# A nanobody interface on a Bacteroidota GIY-YIG nuclease family protein

An aspartate on a helix of the target, a GIY-YIG nuclease family protein from Bacteroidota, is the most distinctive residue of this site. The starting nanobody (VHH) surrounds it with hydrogen bonds from CDR2 and a tryptophan from CDR1, while CDR3 extends over a nearby loop toward a strand.

Target sequence: MSYKVFVLYSHLHDRLFVGYTTSLTDYMITMNVMESDNPLYEFRPWTLIHMELFVAEEEALIRDGFLKQEIGQNYIRREVLPMFDFGS

Starting nanobody: QLQLVESGGGLVQPGGSLRLSCEASGFKFSLAWMGWYRQAPGKQRELVAYITLLGNTYYADSVKGRFTISRDNAKNTVYLQMNSLRPEDTAIYYCAKLYPSVDDLVPSYWGKGTPVTVSS

In silico complex, binder last:
Amino acid sequence: MSYKVFVLYSHLHDRLFVGYTTSLTDYMITMNVMESDNPLYEFRPWTLIHMELFVAEEEALIRDGFLKQEIGQNYIRREVLPMFDFGS
Amino acid sequence: QLQLVESGGGLVQPGGSLRLSCEASGFKFSLAWMGWYRQAPGKQRELVAYITLLGNTYYADSVKGRFTISRDNAKNTVYLQMNSLRPEDTAIYYCAKLYPSVDDLVPSYWGKGTPVTVSS
Repeated sequence: MSYKVFVLYSHLHDRLFVGYTTSLTDYMITMNVMESDNPLYEFRPWTLIHMELFVAEEEALIRDGFLKQEIGQNYIRREVLPMFDFGS
Repeated sequence: QLQLVESGGGLVQPGGSLRLSCEASGFKFSLAWMGWYRQAPGKQRELVAYITLLGNTYYADSVKGRFTISRDNAKNTVYLQMNSLRPEDTAIYYCAKLYPSVDDLVPSYWGKGTPVTVSS
């Protein structure tokens, strides 16, 4: 079983979402077909822009925490996000 | 109108079994994550199990191997099969609709609860 630390991006609202899971498919579907009772509904669509695999949950938790901090957020915006083109 | 209606609770002896049901309406059940929580007297409500829209499951350590969560999308129903019940399982059991958030799963709606008492 592997843990996936992932980053979703809302290009219409310029928002990042960082999480970790053993089932990325559940998250990708949920984040884009959720109902309005979820506060993240208004930021749809969400695009997967980054994923890292870990064997140990502890390592995934550390990486998840780093990517949620300002320095990790800045890393994503500087190094990951420019690899994508949303056409504006 | 969103509704979650639990049933199947009751009084049972230690080692016995119960099957809880939660019938849902007012939302797209097949696309929702669903969970069971419980609240024992004097304690905070705690997550027991959840099931994702694709059928992936999670169990609290205290119930793993004894409880099984399942769903039937045709009936808009989520179940909790509780086996090998212990007095510590005594609680009000609540069905919940869940969504993932930044650091947690967040219940957006709760049922009224169904009481389970495990006593000799």

All structures, and every rise or fall in binding described here, come from computation and have not been checked by experiment. Residues are numbered sequentially along each chain, not by an antibody scheme. Each round makes one change to the current lead, the best design so far, and is judged against it.

## The helix around target D26 and the loop beyond it

Round 1 makes L53->P in CDR2, where the leucine rests against target D26 and I29. Predicted affinity is lower. The variant cannot be placed reliably on the target, but proline probably shortens the reach to the helix and constrains the CDR2 backbone.

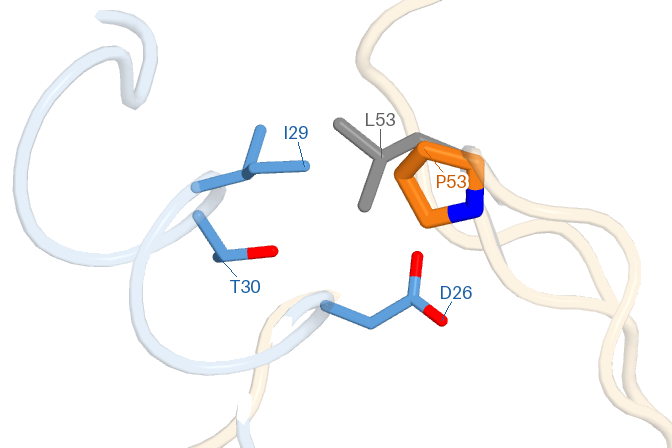
Binder change L53->P, with the old side chain in gray, the new one in orange, and target D26, I29 and T30 in blue. In every panel, a dashed line is a polar contact in that particular model; the description keeps to bonds found in a majority of the models.

Round 2 tests K28->S in CDR1, at a lysine linked to target E35 by a backbone hydrogen bond. The calculation disfavors the change and yields no dependable structure. Serine could keep a backbone bond, so the cost may lie in losing a longer, basic side chain near the glutamate.

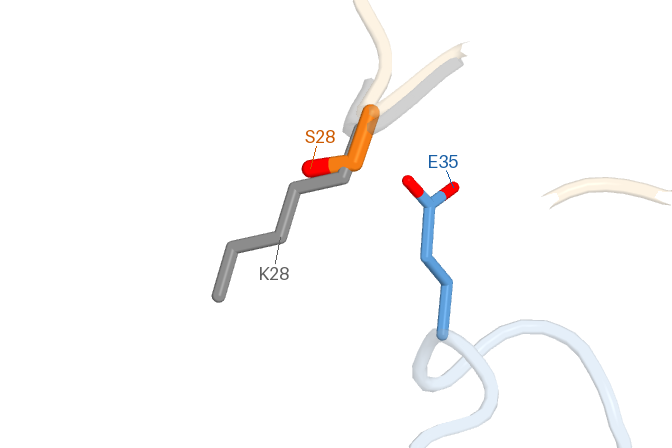
Binder change K28->S beside target E35.

Binder L54 lies against target T25, D26 and I29 and has a backbone hydrogen bond to D26. In round 3, L54->Y is predicted to be deleterious. The new contacts are uncertain, though a rigid ring may fit the helix less well than leucine.

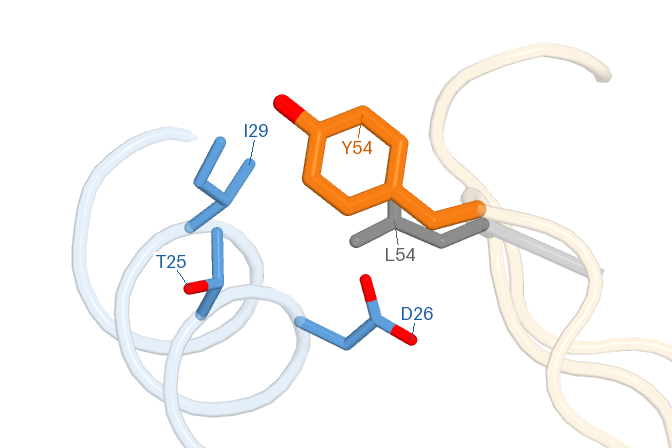
Binder change L54->Y with target T25, D26 and I29.

Round 4 applies L53->V to the leucine that meets target D26 and I29. Predicted affinity falls, so the starting design remains the current lead. No trustworthy pose emerges. Valine is hydrophobic but shorter, which suggests that reach matters here.

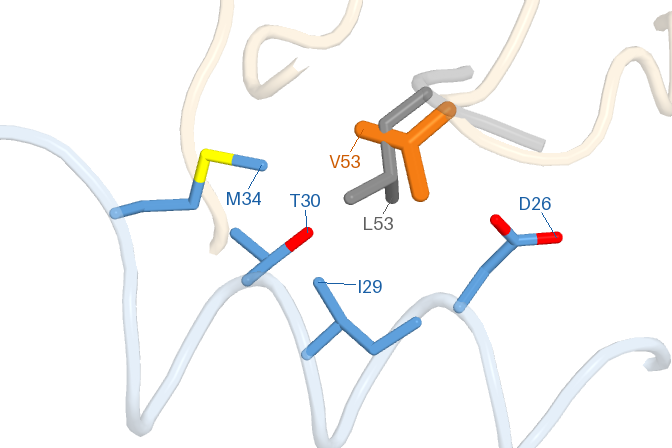
Binder change L53->V with target D26, I29, T30 and M34.

## The surface around target F17 and the loop at E35

Round 5 introduces V102->W in CDR3, where valine touches target F17 and forms a backbone hydrogen bond to K68. The change is favored by the calculation, and the variant becomes the current lead. Tryptophan spreads across target R15, F17, L40 and F43. Covering this largely hydrophobic surface apparently outweighs two losses elsewhere: the salt bridge from binder D103 to target K68, and the contact of binder L54 with target I29.

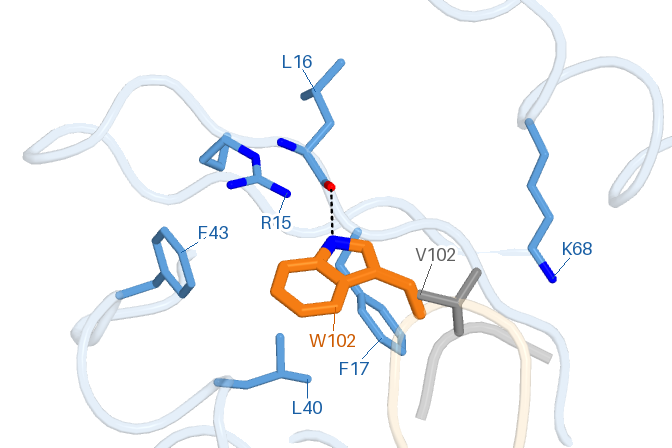
Binder change V102->W among target R15, F17, L40, F43 and K68.

In the current lead, binder K28 only grazes target E35. Round 6 makes K28->H, which is predicted to be neutral and is not kept. Histidine forms a backbone hydrogen bond to E35. Taken with the serine result, this suggests that a full positive charge is unnecessary, although size may matter.

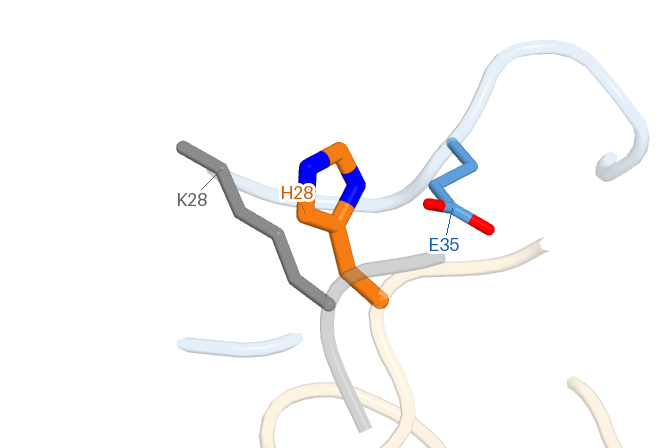
Binder change K28->H beside target E35.

## The helix face from target D26 to T30

Round 7 places L53->Y at the leucine contacting target D26 and I29. Predicted affinity is much lower. The model gives no reliable arrangement, and a plausible reading is that the ring is too bulky for the space beside the helix.

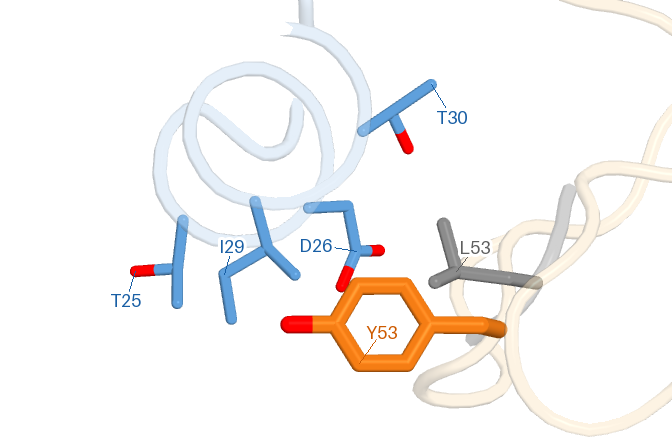
Binder change L53->Y with target T25, D26, I29 and T30.

Round 8 tries L53->F at the same contact with target D26 and I29. It is strongly disfavored by the calculation, again without a dependable pose, so tyrosine's hydroxyl is unlikely to be the main problem. With both smaller and larger replacements losing, the position seems to need leucine's particular shape.

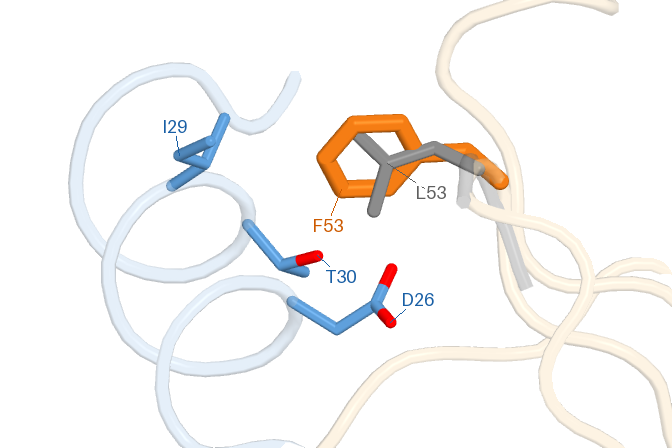
Binder change L53->F with target D26, I29 and T30.

Round 9 makes W33->N in CDR1, where tryptophan lies on target D26 and Y27 and hydrogen bonds to T30. The change is predicted to be highly deleterious. Its contacts cannot be assigned, but asparagine, though able to donate a hydrogen bond, probably cannot replace the broad indole surface.

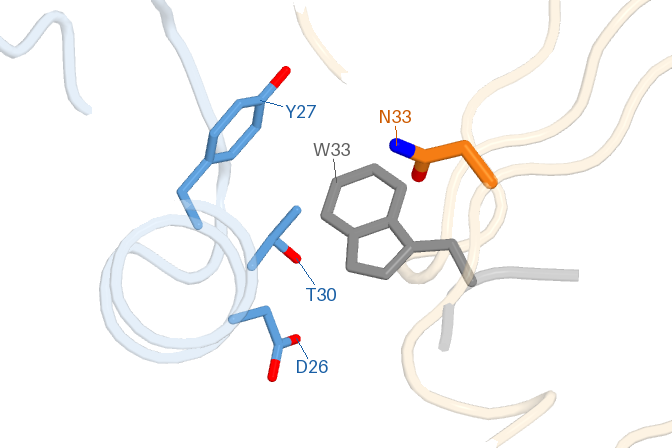
Binder change W33->N with target D26, Y27 and T30.

## The strand at target F17 and the ends of the helix

Round 10 examines W102->Y at the ring covering target R15, F17, L40 and F43. Predicted affinity is about the same, and tryptophan stays. Tyrosine rests on target F17 and K68 and makes hydrogen bonds with K68 that involve the backbone. These polar contacts may compensate for its narrower hydrophobic coverage.

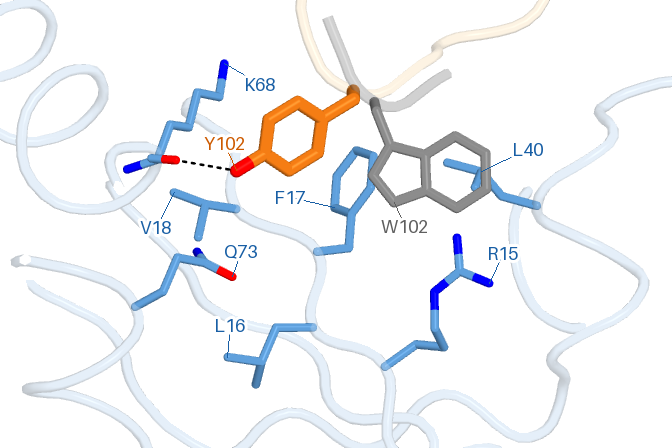
Binder change W102->Y with target R15, F17, L40, K68 and Q73.

Round 11 makes L54->Q, where leucine now touches target T25 and D26 and keeps its backbone bond to D26. The calculation disfavors it. Glutamine makes the same contacts, so they do not explain the result. Together with the tyrosine variant, it hints at a preference for an aliphatic side chain.

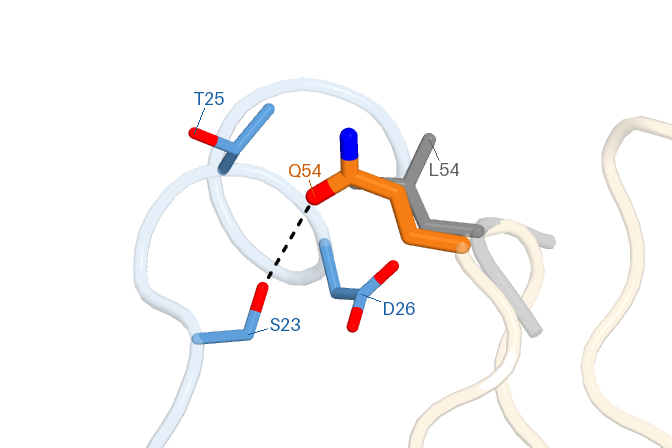
Binder change L54->Q with target S23, T25 and D26.

Binder L31 in CDR1 only brushes target V33. In round 12, L31->T is predicted to be neutral and is set aside. Threonine sits more closely against V33, and binder L54 regains target I29, but these gains appear to count for little.

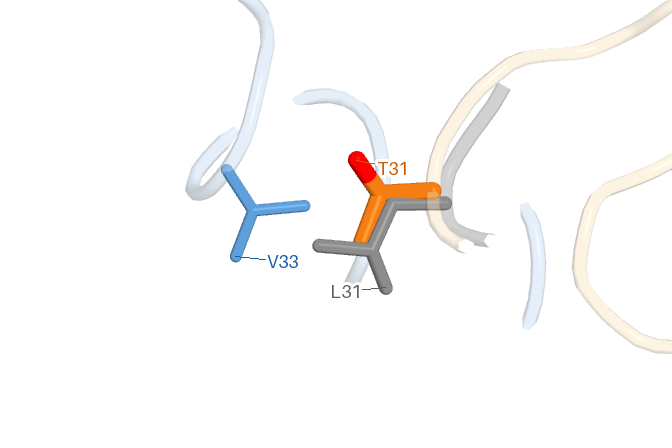
Binder change L31->T beside target V33.

## The loop at target N38 and the surface toward T22

Round 13 introduces Y99->R in CDR3, where tyrosine lies against target N38 and P39. Predicted affinity is much higher, making this variant the current lead. The arginine itself only skims target D37, N38 and P39, while contacts shift elsewhere. Binder L54 reaches target I29, binder L105 meets target Y27, and binder Y58 hydrogen bonds to target E57. In exchange, binder L54, N56 and K97 lose their links to target T25, S23 and D37, respectively. Arginine's direct contacts do not account for so large a gain, which may reflect attraction to the acidic loop or a better seating of the whole nanobody.

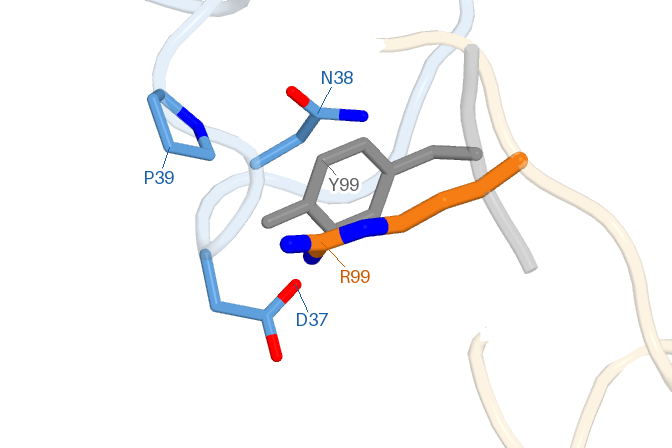
Binder change Y99->R with target D37, N38 and P39.

Round 14 applies W33->K to the tryptophan that covers target D26 and Y27 and bonds to T30. Predicted affinity drops sharply, and the binder's placement becomes uncertain. Although lysine could in principle pair with D26, it presumably shares asparagine's shortcoming, the lack of a large flat ring.

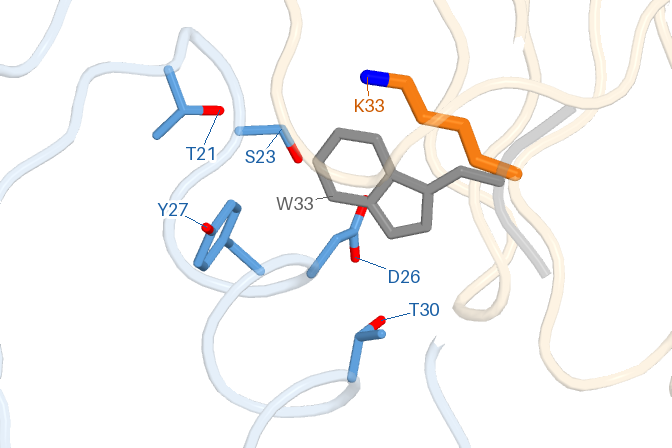
Binder change W33->K with target T21, S23, D26, Y27 and T30.

Round 15 tests Y50->Q at a CDR2 tyrosine in marginal contact with target T21 and T22. The calculation is indifferent, and the change is not carried forward. Glutamine has no persistent target partner, although binder P100 gains contact with target M34. Position 50 seems peripheral.

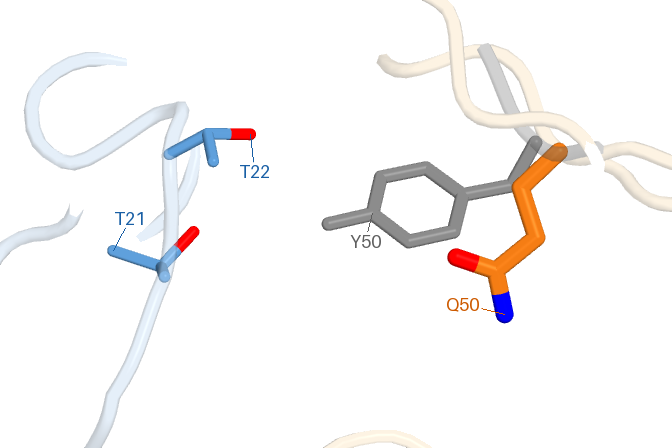
Binder change Y50->Q near target T21 and T22.

Round 16 makes P100->R in CDR3, where proline sits against target T30 and M31 and has a backbone hydrogen bond to N38. The change is strongly disfavored by the calculation, which finds no convincing pose. Proline probably shapes the loop and fills a space too tight for a long, charged side chain.

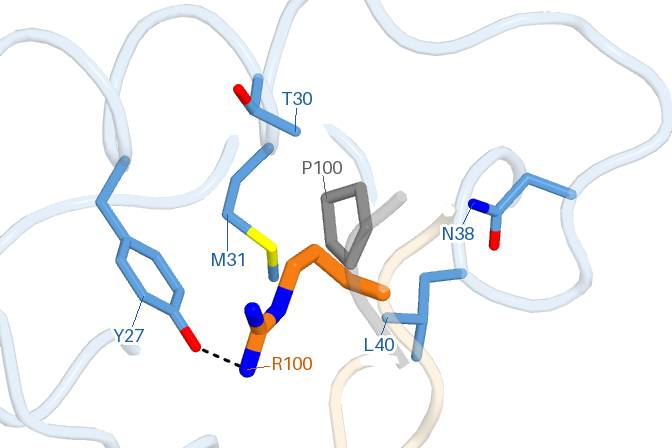
Binder change P100->R with target Y27, T30, M31, N38 and L40.

Binder Y58 in CDR2 hydrogen bonds to target E57. In round 17, Y58->D leaves predicted affinity essentially unchanged, and the current lead stands. Aspartate makes only faint contact with target M1, Y3 and T22, suggesting that the bond to E57 contributes little.

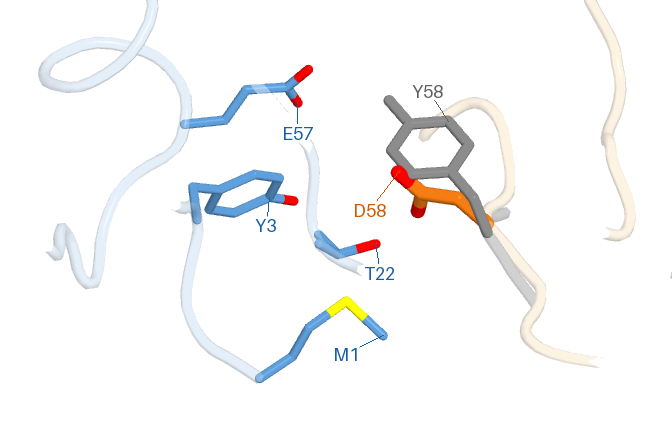
Binder change Y58->D with target M1, Y3, T22 and E57.

## CDR3 against target F17 and L40

Round 18 makes W102->V, where tryptophan now spans target R15, F17, L40, F43 and W46. The change is predicted to be deleterious. Valine scarcely reaches target F17, L40 and K68, and the contact with target Y27 passes from binder L105 to P100. As in round 5, a small side chain seems to leave this surface underused.

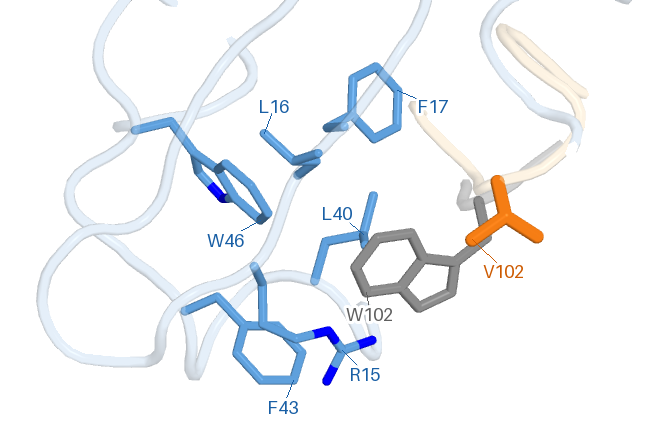
Binder change W102->V with target R15, F17, L40, F43 and W46.

Round 19 tests S101->T at a serine that lightly touches target F17 and L40. The change is predicted to be beneficial and joins the current lead. Threonine touches the same residues just as lightly, so its own contacts do not explain the gain. Elsewhere, binder P100 reaches target M34 and binder D103 forms a backbone hydrogen bond to target K68, while binder Y58 loses its bond to target E57. The branched side chain may steady CDR3.

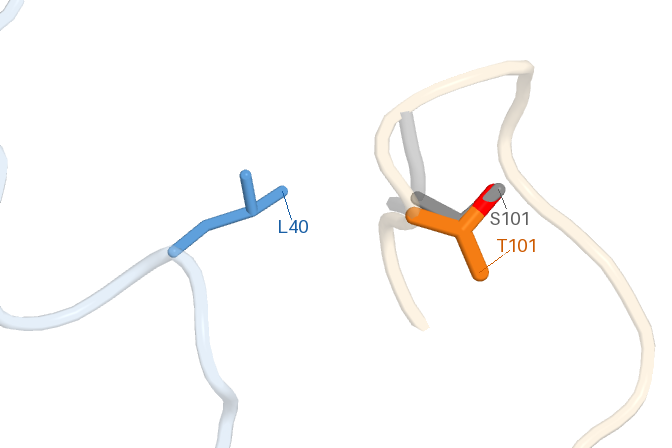
Binder change S101->T beside target L40.

## The whole interface

The best design overall carries Y99->R, S101->T and V102->W. Its predicted affinity is much higher than that of the start, and its interface is modelled with moderate confidence.

Final nanobody: QLQLVESGGGLVQPGGSLRLSCEASGFKFSLAWMGWYRQAPGKQRELVAYITLLGNTYYADSVKGRFTISRDNAKNTVYLQMNSLRPEDTAIYYCAKLRPTWDDLVPSYWGKGTPVTVSS

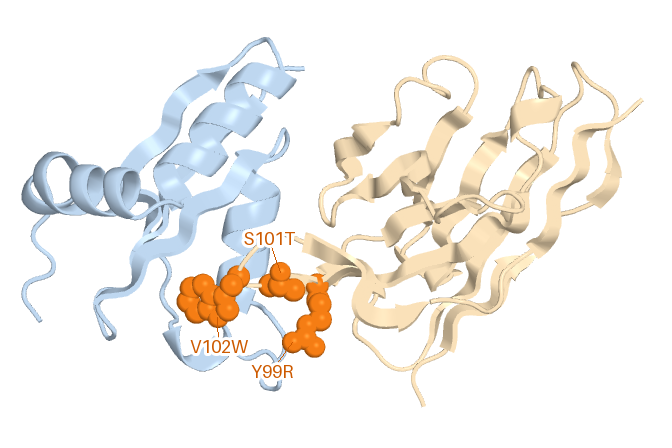
The final complex, with the target in pale blue, the binder in pale orange, and side chains that differ from the start as orange spheres.

At the target helix, the predictions favor tryptophan at binder position 33, over target D26, Y27 and T30, and leucines at binder positions 53 and 54, against target D26 and I29. Binder T52 and N56 hydrogen bond to target D26, and binder K97 pairs with target E35, though no round tests these three positions.

In CDR3, the predictions favor arginine at 99 near the acidic loop, proline at 100, threonine at 101, and a large aromatic residue at 102 over target F17, where tryptophan and tyrosine do about equally well. Binder positions 31, 50 and 58 tolerate the replacements tried, and position 28 accepts histidine. The calculation argues against serine at 28, valine at 102, tyrosine or glutamine at 54, and proline or valine at 53. Its heaviest penalties fall on aromatic rings at 53, arginine at 100 and the loss of tryptophan at 33.